# Mutating a minibinder against a cyclic nucleotide-binding domain

The starting design is a helical minibinder of 65 residues that rests its first and third helices against a mostly helical face of its target, a cyclic nucleotide-binding domain-containing protein from Verrucomicrobiae.

Target sequence: MNEAALIEVLRASSDFSSVSERSLGELVRSGTVREPAVGTEIVSQGEPSQQLWILLSGGLDILIGGEPINQVSRPGEVVGQISAVSMTPATATVRIASASTCLCIPHRALHQLFGAYPDLAEALLRSMAKYLGKR

Starting binder sequence: QKEAARRMKEIVEELKSLGDEENFKEIQKAVEELPNMPEDDFPEKMVRLAAKFISKQLKKEGEEQ

Folding the sequences together gives this model.
């Protein structure tokens, strides 16, 4: 998948819709596209995540205490961002539910990007804040 | 990208109403230091502190079941 295609997936997401093309390009270039096997736990509850994940295609299960509580299938959705940004233990497990392609961004790349690209920092802040707004 | 920093401040103020005041103290101090903070440092610091706050609030909600 080329950079332009990755940017287009991200731009369609509500999380990234206000982020400039330049900033999206830098985000994409800082990450790696992966296709983890079905059943892989890409984020494990209770452990800090080393990277955040952006779903490009496929589907993910969200589990707390081993119980599925939600599913994520929309391209451009971000998971693991709270743990990856803060290095705090993840509050849920994220498991690959169907054949999926994801963009992974290492936590140290995120911190470099936030300093240089404030619109990315804002987007990630909004993405994380939504979890509290659901209450 | 100055407008992004302003919008981040607004988001952080909204978080204040959603969680514990104790967990919010670090963010509140960072917001108060904005006039004296290097422009490049504010977005990264705010995102990092907000992530810690949200993580603590989510843990607390899980423990109150």
């Amino acid at each position: 998948m080329n950079e332009a295609a990755l940017i287009e997936v991200l731009r369609a997401s509500s999380d990234f819709s206000s982020v400039s093309e330049r900033s999206l390009g830098e985000l994409v270039r800082s990450g790696t596209v992966r296709e983890p096997a079905v059943g892989t736990e890409i984020v494990s509850q209770g452990e800090p995540s080393q990277q955040l994940w952006i779903l490009l295609s496929g589907g993910l299960d969200i589990l707390i205490g081993g119980e599925p509580i939600n599913q994520v299938s929309r391209p451009g959705e971000v998971v693991g961002q709270i743990s990856a940004v803060s290095m705090t233990p993840a509050t849920a497990t994220v498991r690959i539910a169907s054949a999926s392609t994801c963009l992974c961004i290492p936590h140290r790349a995120l911190h470099q990007l936030f300093g240089a690209y404030p619109d990315l920092a804002e987007a990630l802040l909004r993405s994380m804040a939504k979890y509290l707004g659901k209450r | 990208q100055k407008e992004a920093a302003r919008r981040m401040k607004e988001i952080v103020e909204e978080l204040k109403s959603l969680g514990d005041e104790e967990n919010f103290k670090e963010i509140q101090k960072a917001v108060e230091e904005l006039p004296n903070m290097p422009e490049d440092d504010f977005p990264e610091k705010m995102v990092r502190l907000a992530a810690k706050f949200i993580s603590k609030q989510l843990k607390k909600e899980g423990e109150e079941q």

Helix 1 of the binder follows the target from Pro118 to Leu132, while helix 3 runs from the target's His111 across Val85 and Met128 to Tyr131. All structures, and all gains or losses in binding, are computed rather than measured. Each round mutates the binder in the baseline, the best design so far.

## 1. G62R

Gly62, late in helix 3, has no lasting contact with the target. Arginine here is predicted to improve binding. It lies against the target's Ile64 and Thr91 and hydrogen-bonds to Thr91, including its backbone. This added reach probably outweighs the loss of a backbone hydrogen bond from binder Leu18 to target Arg135. G62R enters the baseline.

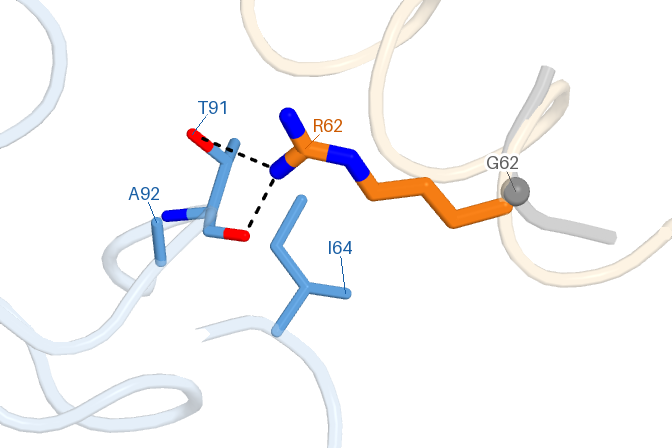
G62R near the target's Ile64, Thr91 and Ala92, with the old side chain gray, the new one orange and target residues blue. Throughout, dashed lines are the polar contacts of just the one model drawn; a bond that most other predictions lack is treated as absent in the text.

## 2. M46F

Met46 sits in helix 3 without engaging the target. The phenylalanine variant comes out behind in the prediction and is dropped. The ring makes no steady target contact either, so any explanation may lie in the binder's own packing.

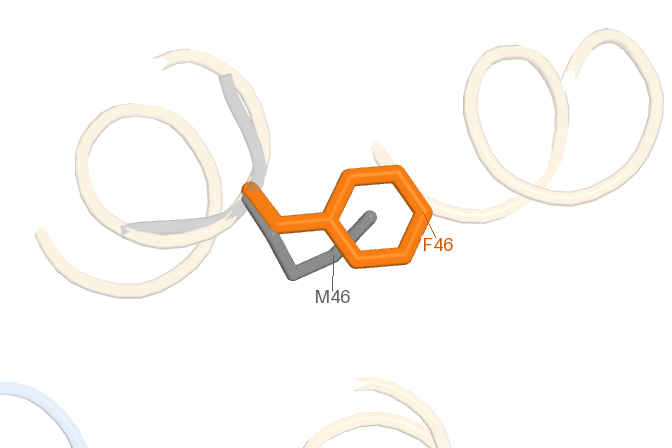
M46F, with no target residue near enough to draw.

## 3. A51L

Ala51, midway along helix 3, fits against the target's Val85, Ser86 and Met128. Leucine is predicted to be very harmful and is rejected. No reliable pose emerges, suggesting that this closely packed spot lacks room for a larger side chain.

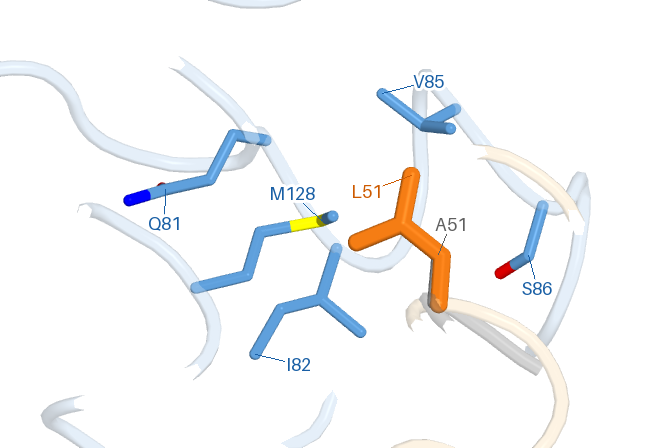
A51L overlaid on the earlier pose, near the target's Ile82, Val85, Ser86 and Met128.

## 4. E44A

Glu44, early in helix 3, hydrogen-bonds to the target's His111 and packs against it and Phe114. Alanine is predicted to be harmless but no better, so the baseline stands. Only packing on His111 remains, which implies that the glutamate's other interactions bring little net benefit.

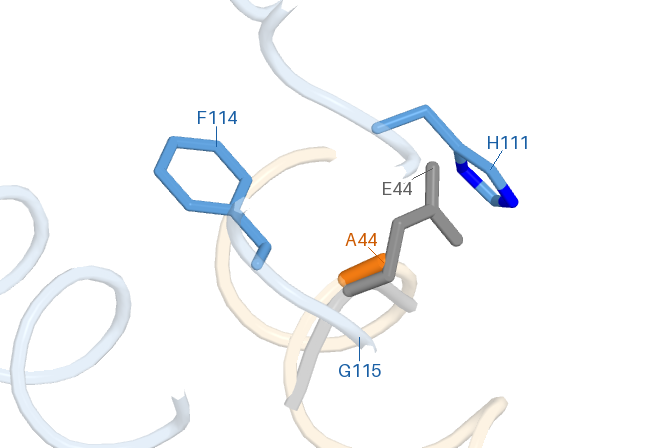
E44A beside the target's His111, Phe114 and Gly115.

## 5. K52L

Lys52 in helix 3 only grazes the target's Ser86. With leucine, the design is predicted to bind far more weakly, and lysine stays. The variant cannot be placed with confidence, an effect that so marginal a contact does not explain.

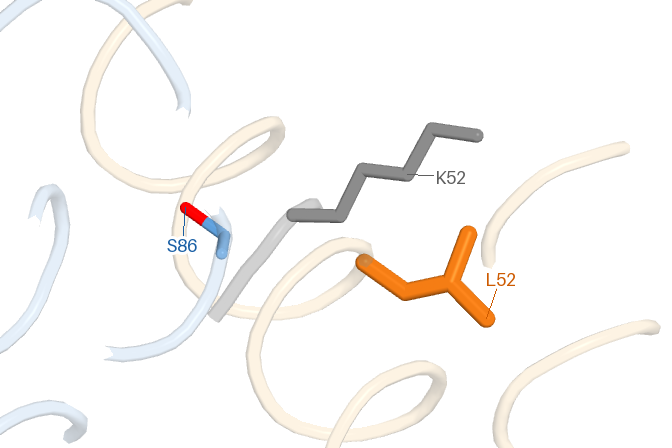
K52L overlaid on the earlier pose, beside the target's Ser86.

## 6. L15N

Leu15 in helix 1 rests on the target's Ala129. Asparagine falls far behind in the prediction and is discarded. The binding mode becomes uncertain, plausibly because a polar amide with little liking for helices replaces a hydrophobic side chain.

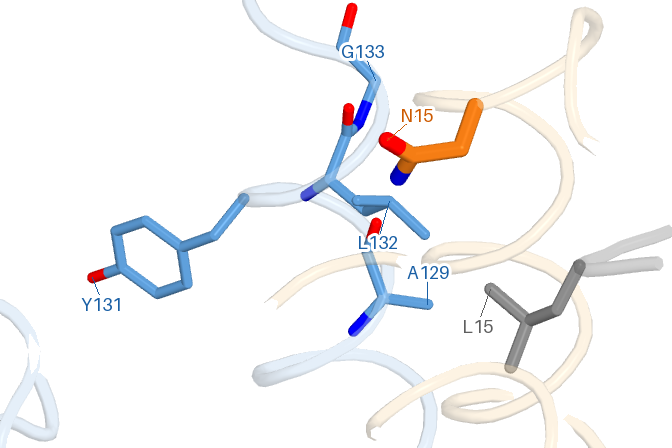
L15N overlaid on the earlier pose, near the target's Ala129, Tyr131 and Leu132.

## 7. P43V

Pro43, near the start of helix 3, packs against the target's Pro118. Valine is predicted to be helpful and is carried forward. It keeps that partner while the interface shifts around it. Binder Leu11's predecessor is not altered, but this residue, Ile11, now meets target Glu122, as Asp40 does Gly115 and Ile54 does Ala129. Binder Arg7, Leu15 and Val47 lose packing on Glu122, Ala129 and Val85, respectively. Removing proline's rigid ring may let the helix settle more favorably.

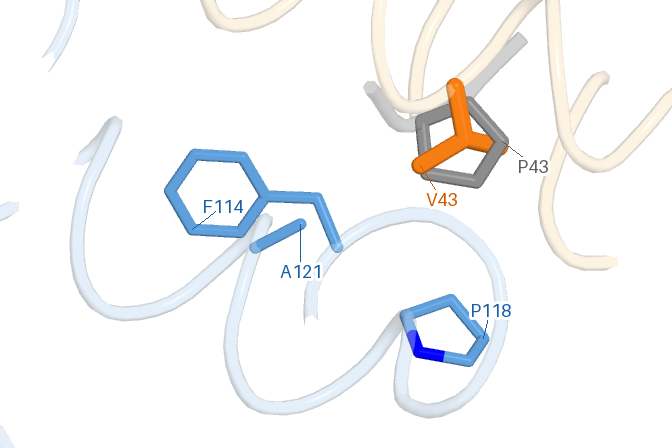
P43V among the target's Phe114, Pro118 and Ala121.

## 8. E61Q

Glu61, late in helix 3, brushes the target's Leu132, Gly133 and Arg135. Glutamine leaves predicted binding essentially unchanged and is not adopted. It packs against Arg135, but neither this contact nor the lost charge seems to matter much.

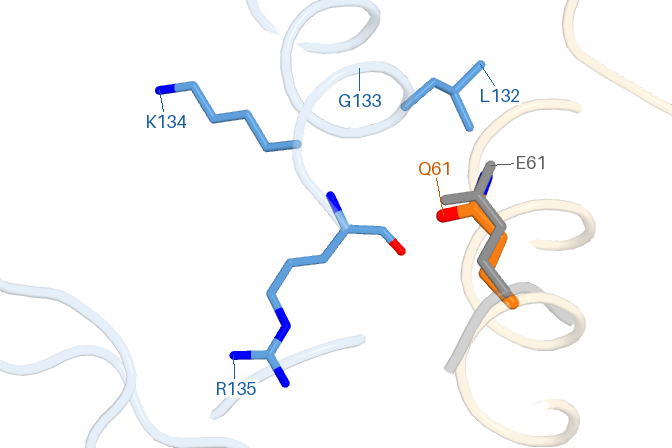
E61Q near the target's Leu132, Gly133 and Arg135.

## 9. Q65E

Gln65, the binder's last residue, lightly touches the target's Arg135. The prediction puts glutamate level with the baseline, which is retained. A salt bridge to Arg135 does form, but pairing two presumably mobile, solvent-exposed chain ends is likely worth little.

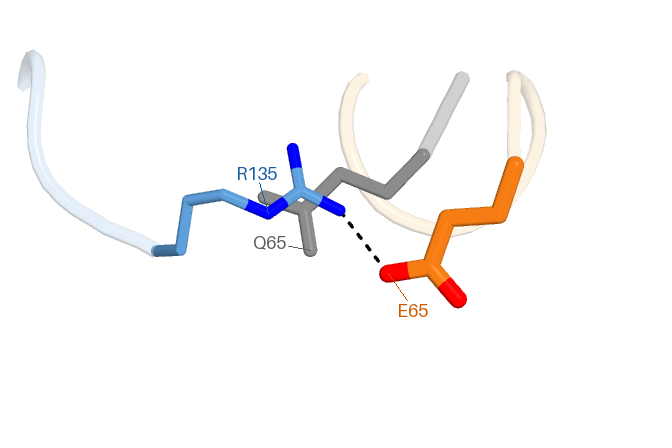
Q65E beside the target's Arg135.

## 10. I54K

Ile54 in helix 3 sits among the target's Ile82, Met128, Ala129 and Leu132. Lysine is predicted to impair binding severely and is rejected. No dependable complex results, probably because a charge is costly to bury in this nonpolar patch.

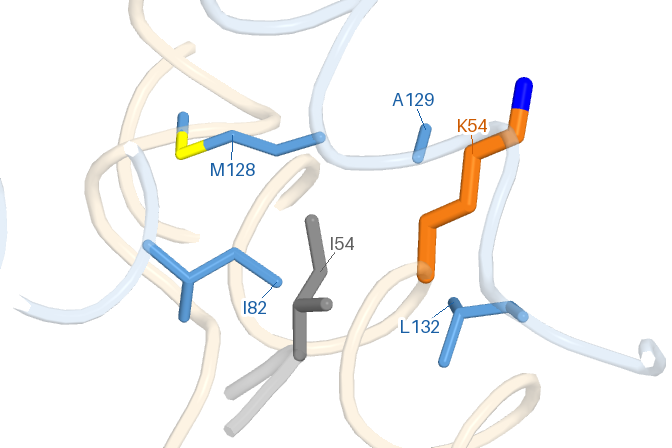
I54K overlaid on the earlier pose, among the target's Ile82, Met128, Ala129 and Leu132.

## 11. K52P

Lys52 now skims the target's Ser86 and Thr88. Proline comes out far behind in the prediction, so lysine again stays. The pose is unreliable. Proline can break a helix, but helix-friendly leucine also fared badly, so the lysine itself may contribute something its contacts do not reveal.

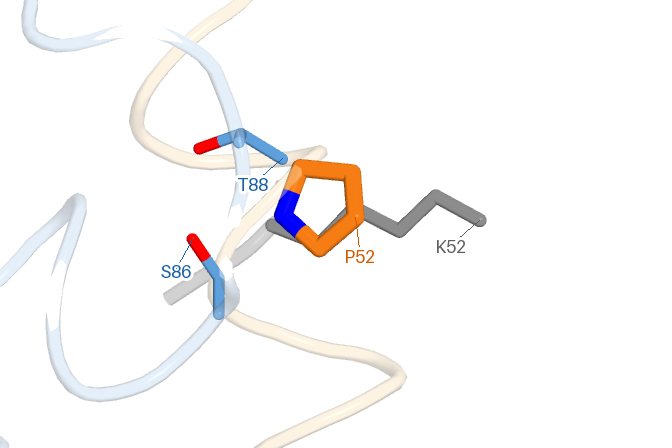
K52P overlaid on the earlier pose, near the target's Ser86 and Thr88.

## 12. E44R

Glu44 still engages the target's His111 and Phe114. With arginine, the design is predicted to bind more tightly, and it becomes the baseline. Arg44 hydrogen-bonds to the His111 backbone and packs against His111, Phe114 and Gly115, although binder Ser55 loses its packing on target Thr88. Since alanine matched glutamate, the gain probably comes from what arginine adds: length and a donor for a backbone carbonyl.

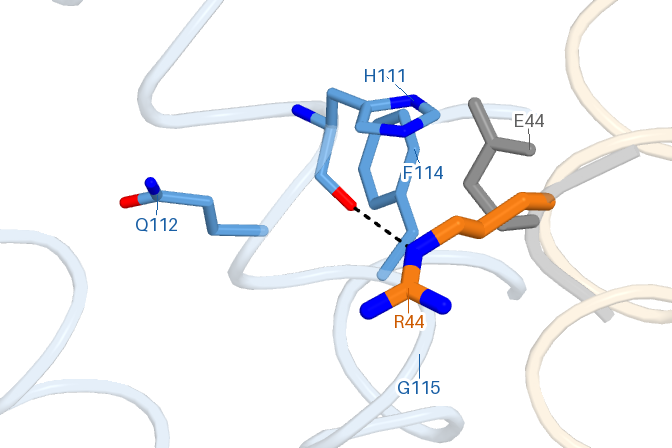
E44R beside the target's His111, Phe114 and Gly115.

## 13. I11L

Ile11 in helix 1 lies against the target's Glu122, Leu125 and Arg126. Leucine comes out ahead in the prediction and is kept. Its partners are the same, so the benefit may reflect a better-fitting shape or leucine's stronger preference for helices.

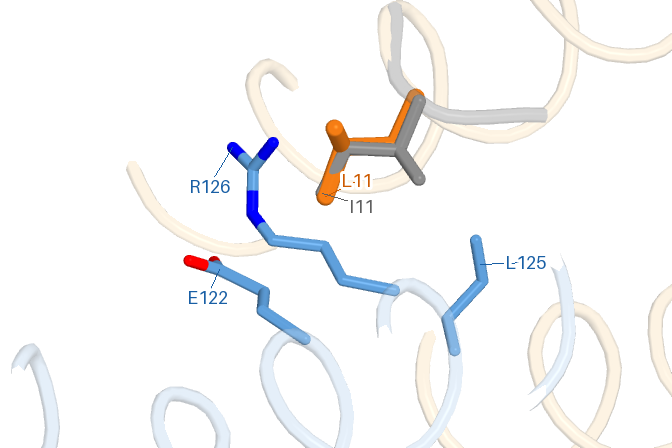
I11L against the target's Glu122, Leu125 and Arg126.

## 14. L15I

Leu15 by now makes only glancing contact with the target's Ala129. Isoleucine is predicted to be harmful, and leucine remains. Ile15 packs against both Leu125 and Ala129, and binder Val47 also reaches Leu125, so added contact does not guarantee a gain. Branching next to the backbone may suit this helical site poorly.

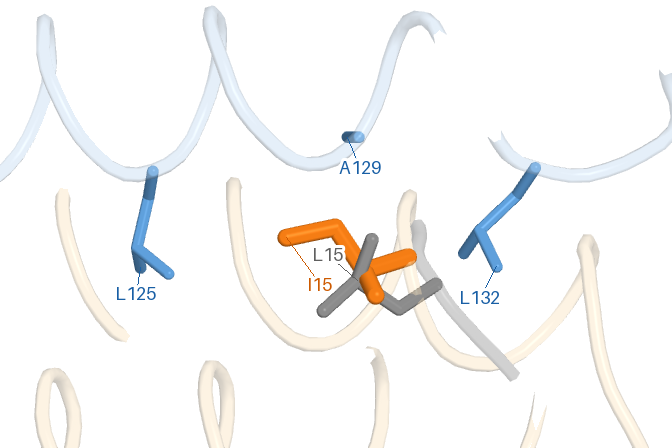
L15I near the target's Leu125, Ala129 and Leu132.

## 15. L15F

The same Leu15, at the edge of the target's Ala129, becomes phenylalanine. Predicted binding holds steady, and the baseline stays. The ring meets Leu125 and Ala129, while binder Glu14 forms a salt bridge with target Arg126, Val47 reaches Leu125 and Arg62 adds hydrogen bonding to Thr91. Taken with asparagine and isoleucine, this suggests that position 15 prefers a hydrophobic side chain unbranched at its first carbon.

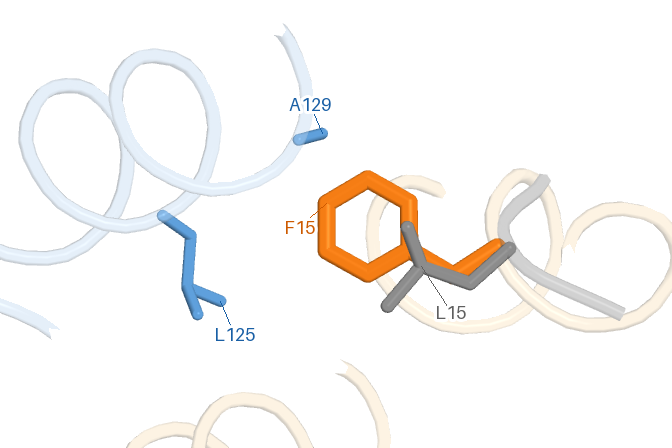
L15F beside the target's Leu125 and Ala129.

## 16. N23L

Asn23 lies in helix 2, off the interface. Leucine is predicted to be harmless, but offers no advantage and is left out. It too stays clear of the target, which probably explains the indifference.

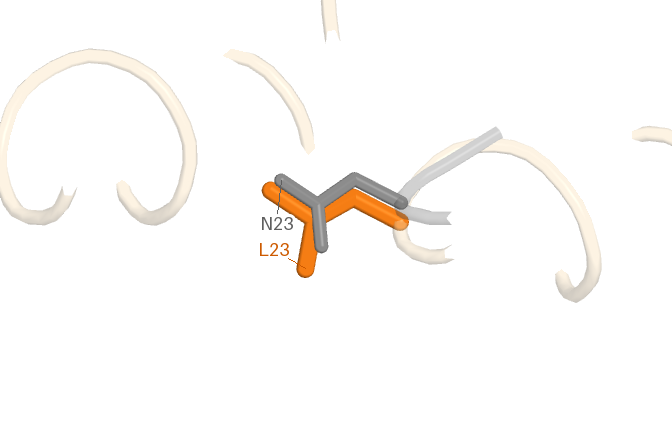
N23L, with no target residue within drawing range.

## 17. M8F

Met8 in helix 1 nestles against the target's Ala121, Glu122 and Leu125. Phenylalanine is predicted to impair binding greatly and is discarded. It touches the same residues, but binder Arg7 loses the packing on Glu122 that it had regained. A rigid ring may fit badly where flexible methionine can adapt.

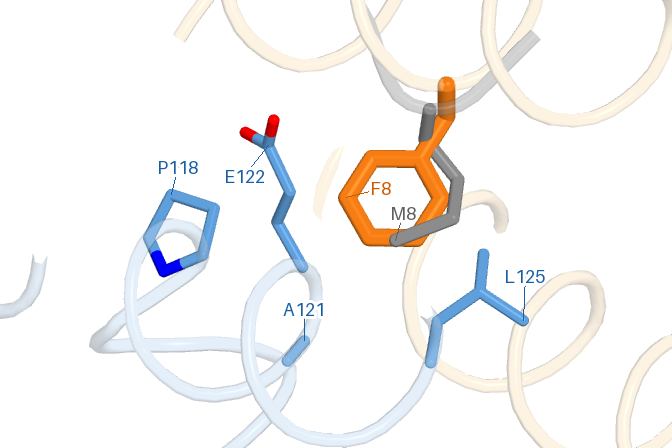
M8F among the target's Pro118, Ala121, Glu122 and Leu125.

## 18. K59I

Lys59 in helix 3 has no persistent partner on the target. Isoleucine makes no appreciable difference in the prediction and is not retained. It gains packing on the target's Thr91, apparently too peripheral a contact to count.

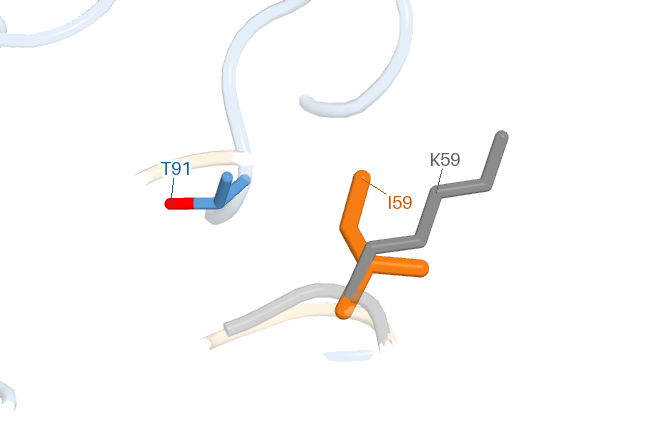
K59I beside the target's Thr91.

## 19. M8S

Met8, still against the target's Ala121, Glu122 and Leu125, is shortened to serine. This variant is predicted to bind much more weakly, and methionine stays. Ser8 loses steady contact with the target, and binder Arg7, Val43 and Arg44 lose packing on Glu122, Pro118 and Phe114, respectively. New contacts from binder Glu14, Val47 and Glu61 do not compensate. With the phenylalanine result, this suggests a site that must be filled, and by the right shape.

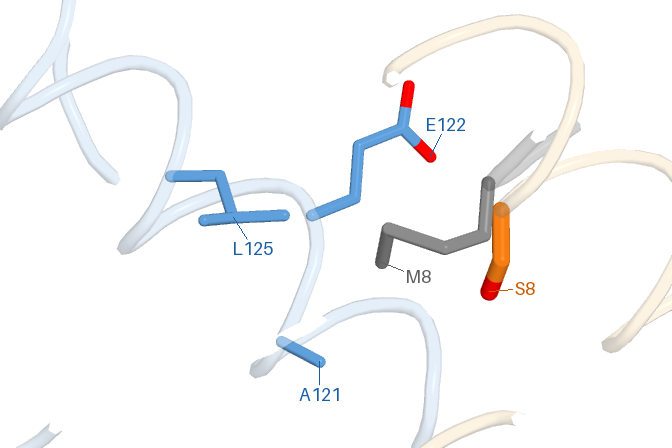
M8S near the target's Ala121, Glu122 and Leu125.

## The resulting design

The best design carries I11L+P43V+E44R+G62R. It comes out far ahead of the start in the prediction, with a confidently modelled interface.

Final binder sequence: QKEAARRMKELVEELKSLGDEENFKEIQKAVEELPNMPEDDFVRKMVRLAAKFISKQLKKEREEQ

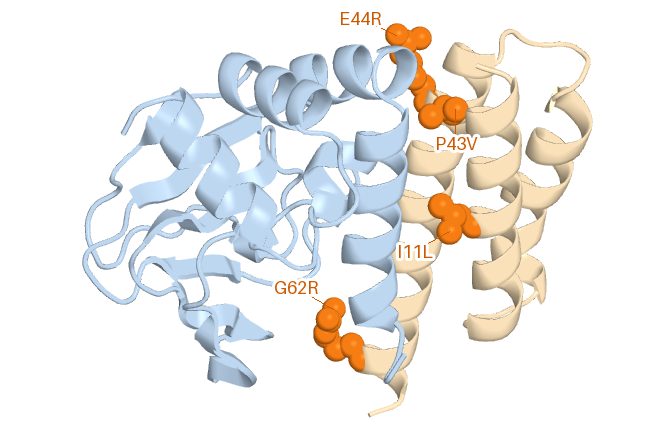
The final complex, with the target pale blue, the binder pale orange and side chains that differ from the start as orange spheres.

## What the target wants from a binder

The predictions favor a closely fitted nonpolar center. On binder helix 1, this means flexible Met8 and Leu11 over the target's Glu122 and Leu125, with leucine or phenylalanine at position 15. On helix 3, it means small Ala51 against the target's Val85, Ser86 and Met128, hydrophobic Ile54 against Ile82, Met128 and Leu132, and Val43 on Pro118. Binder Val47 and Leu58 extend this surface, though neither is varied here.

Toward the ends of helix 3, the predictions favor arginines at 44 and 62, which reach the target's backbone at His111 and Thr91. Extra peripheral contacts from binder positions 59, 61 and 65 bring no predicted gain. They disfavor bulk at 51, a positive charge at 54, serine or phenylalanine at 8, and asparagine or isoleucine at 15. Binder Met46 and Lys52 also appear best left in place, despite having little or no contact with the target.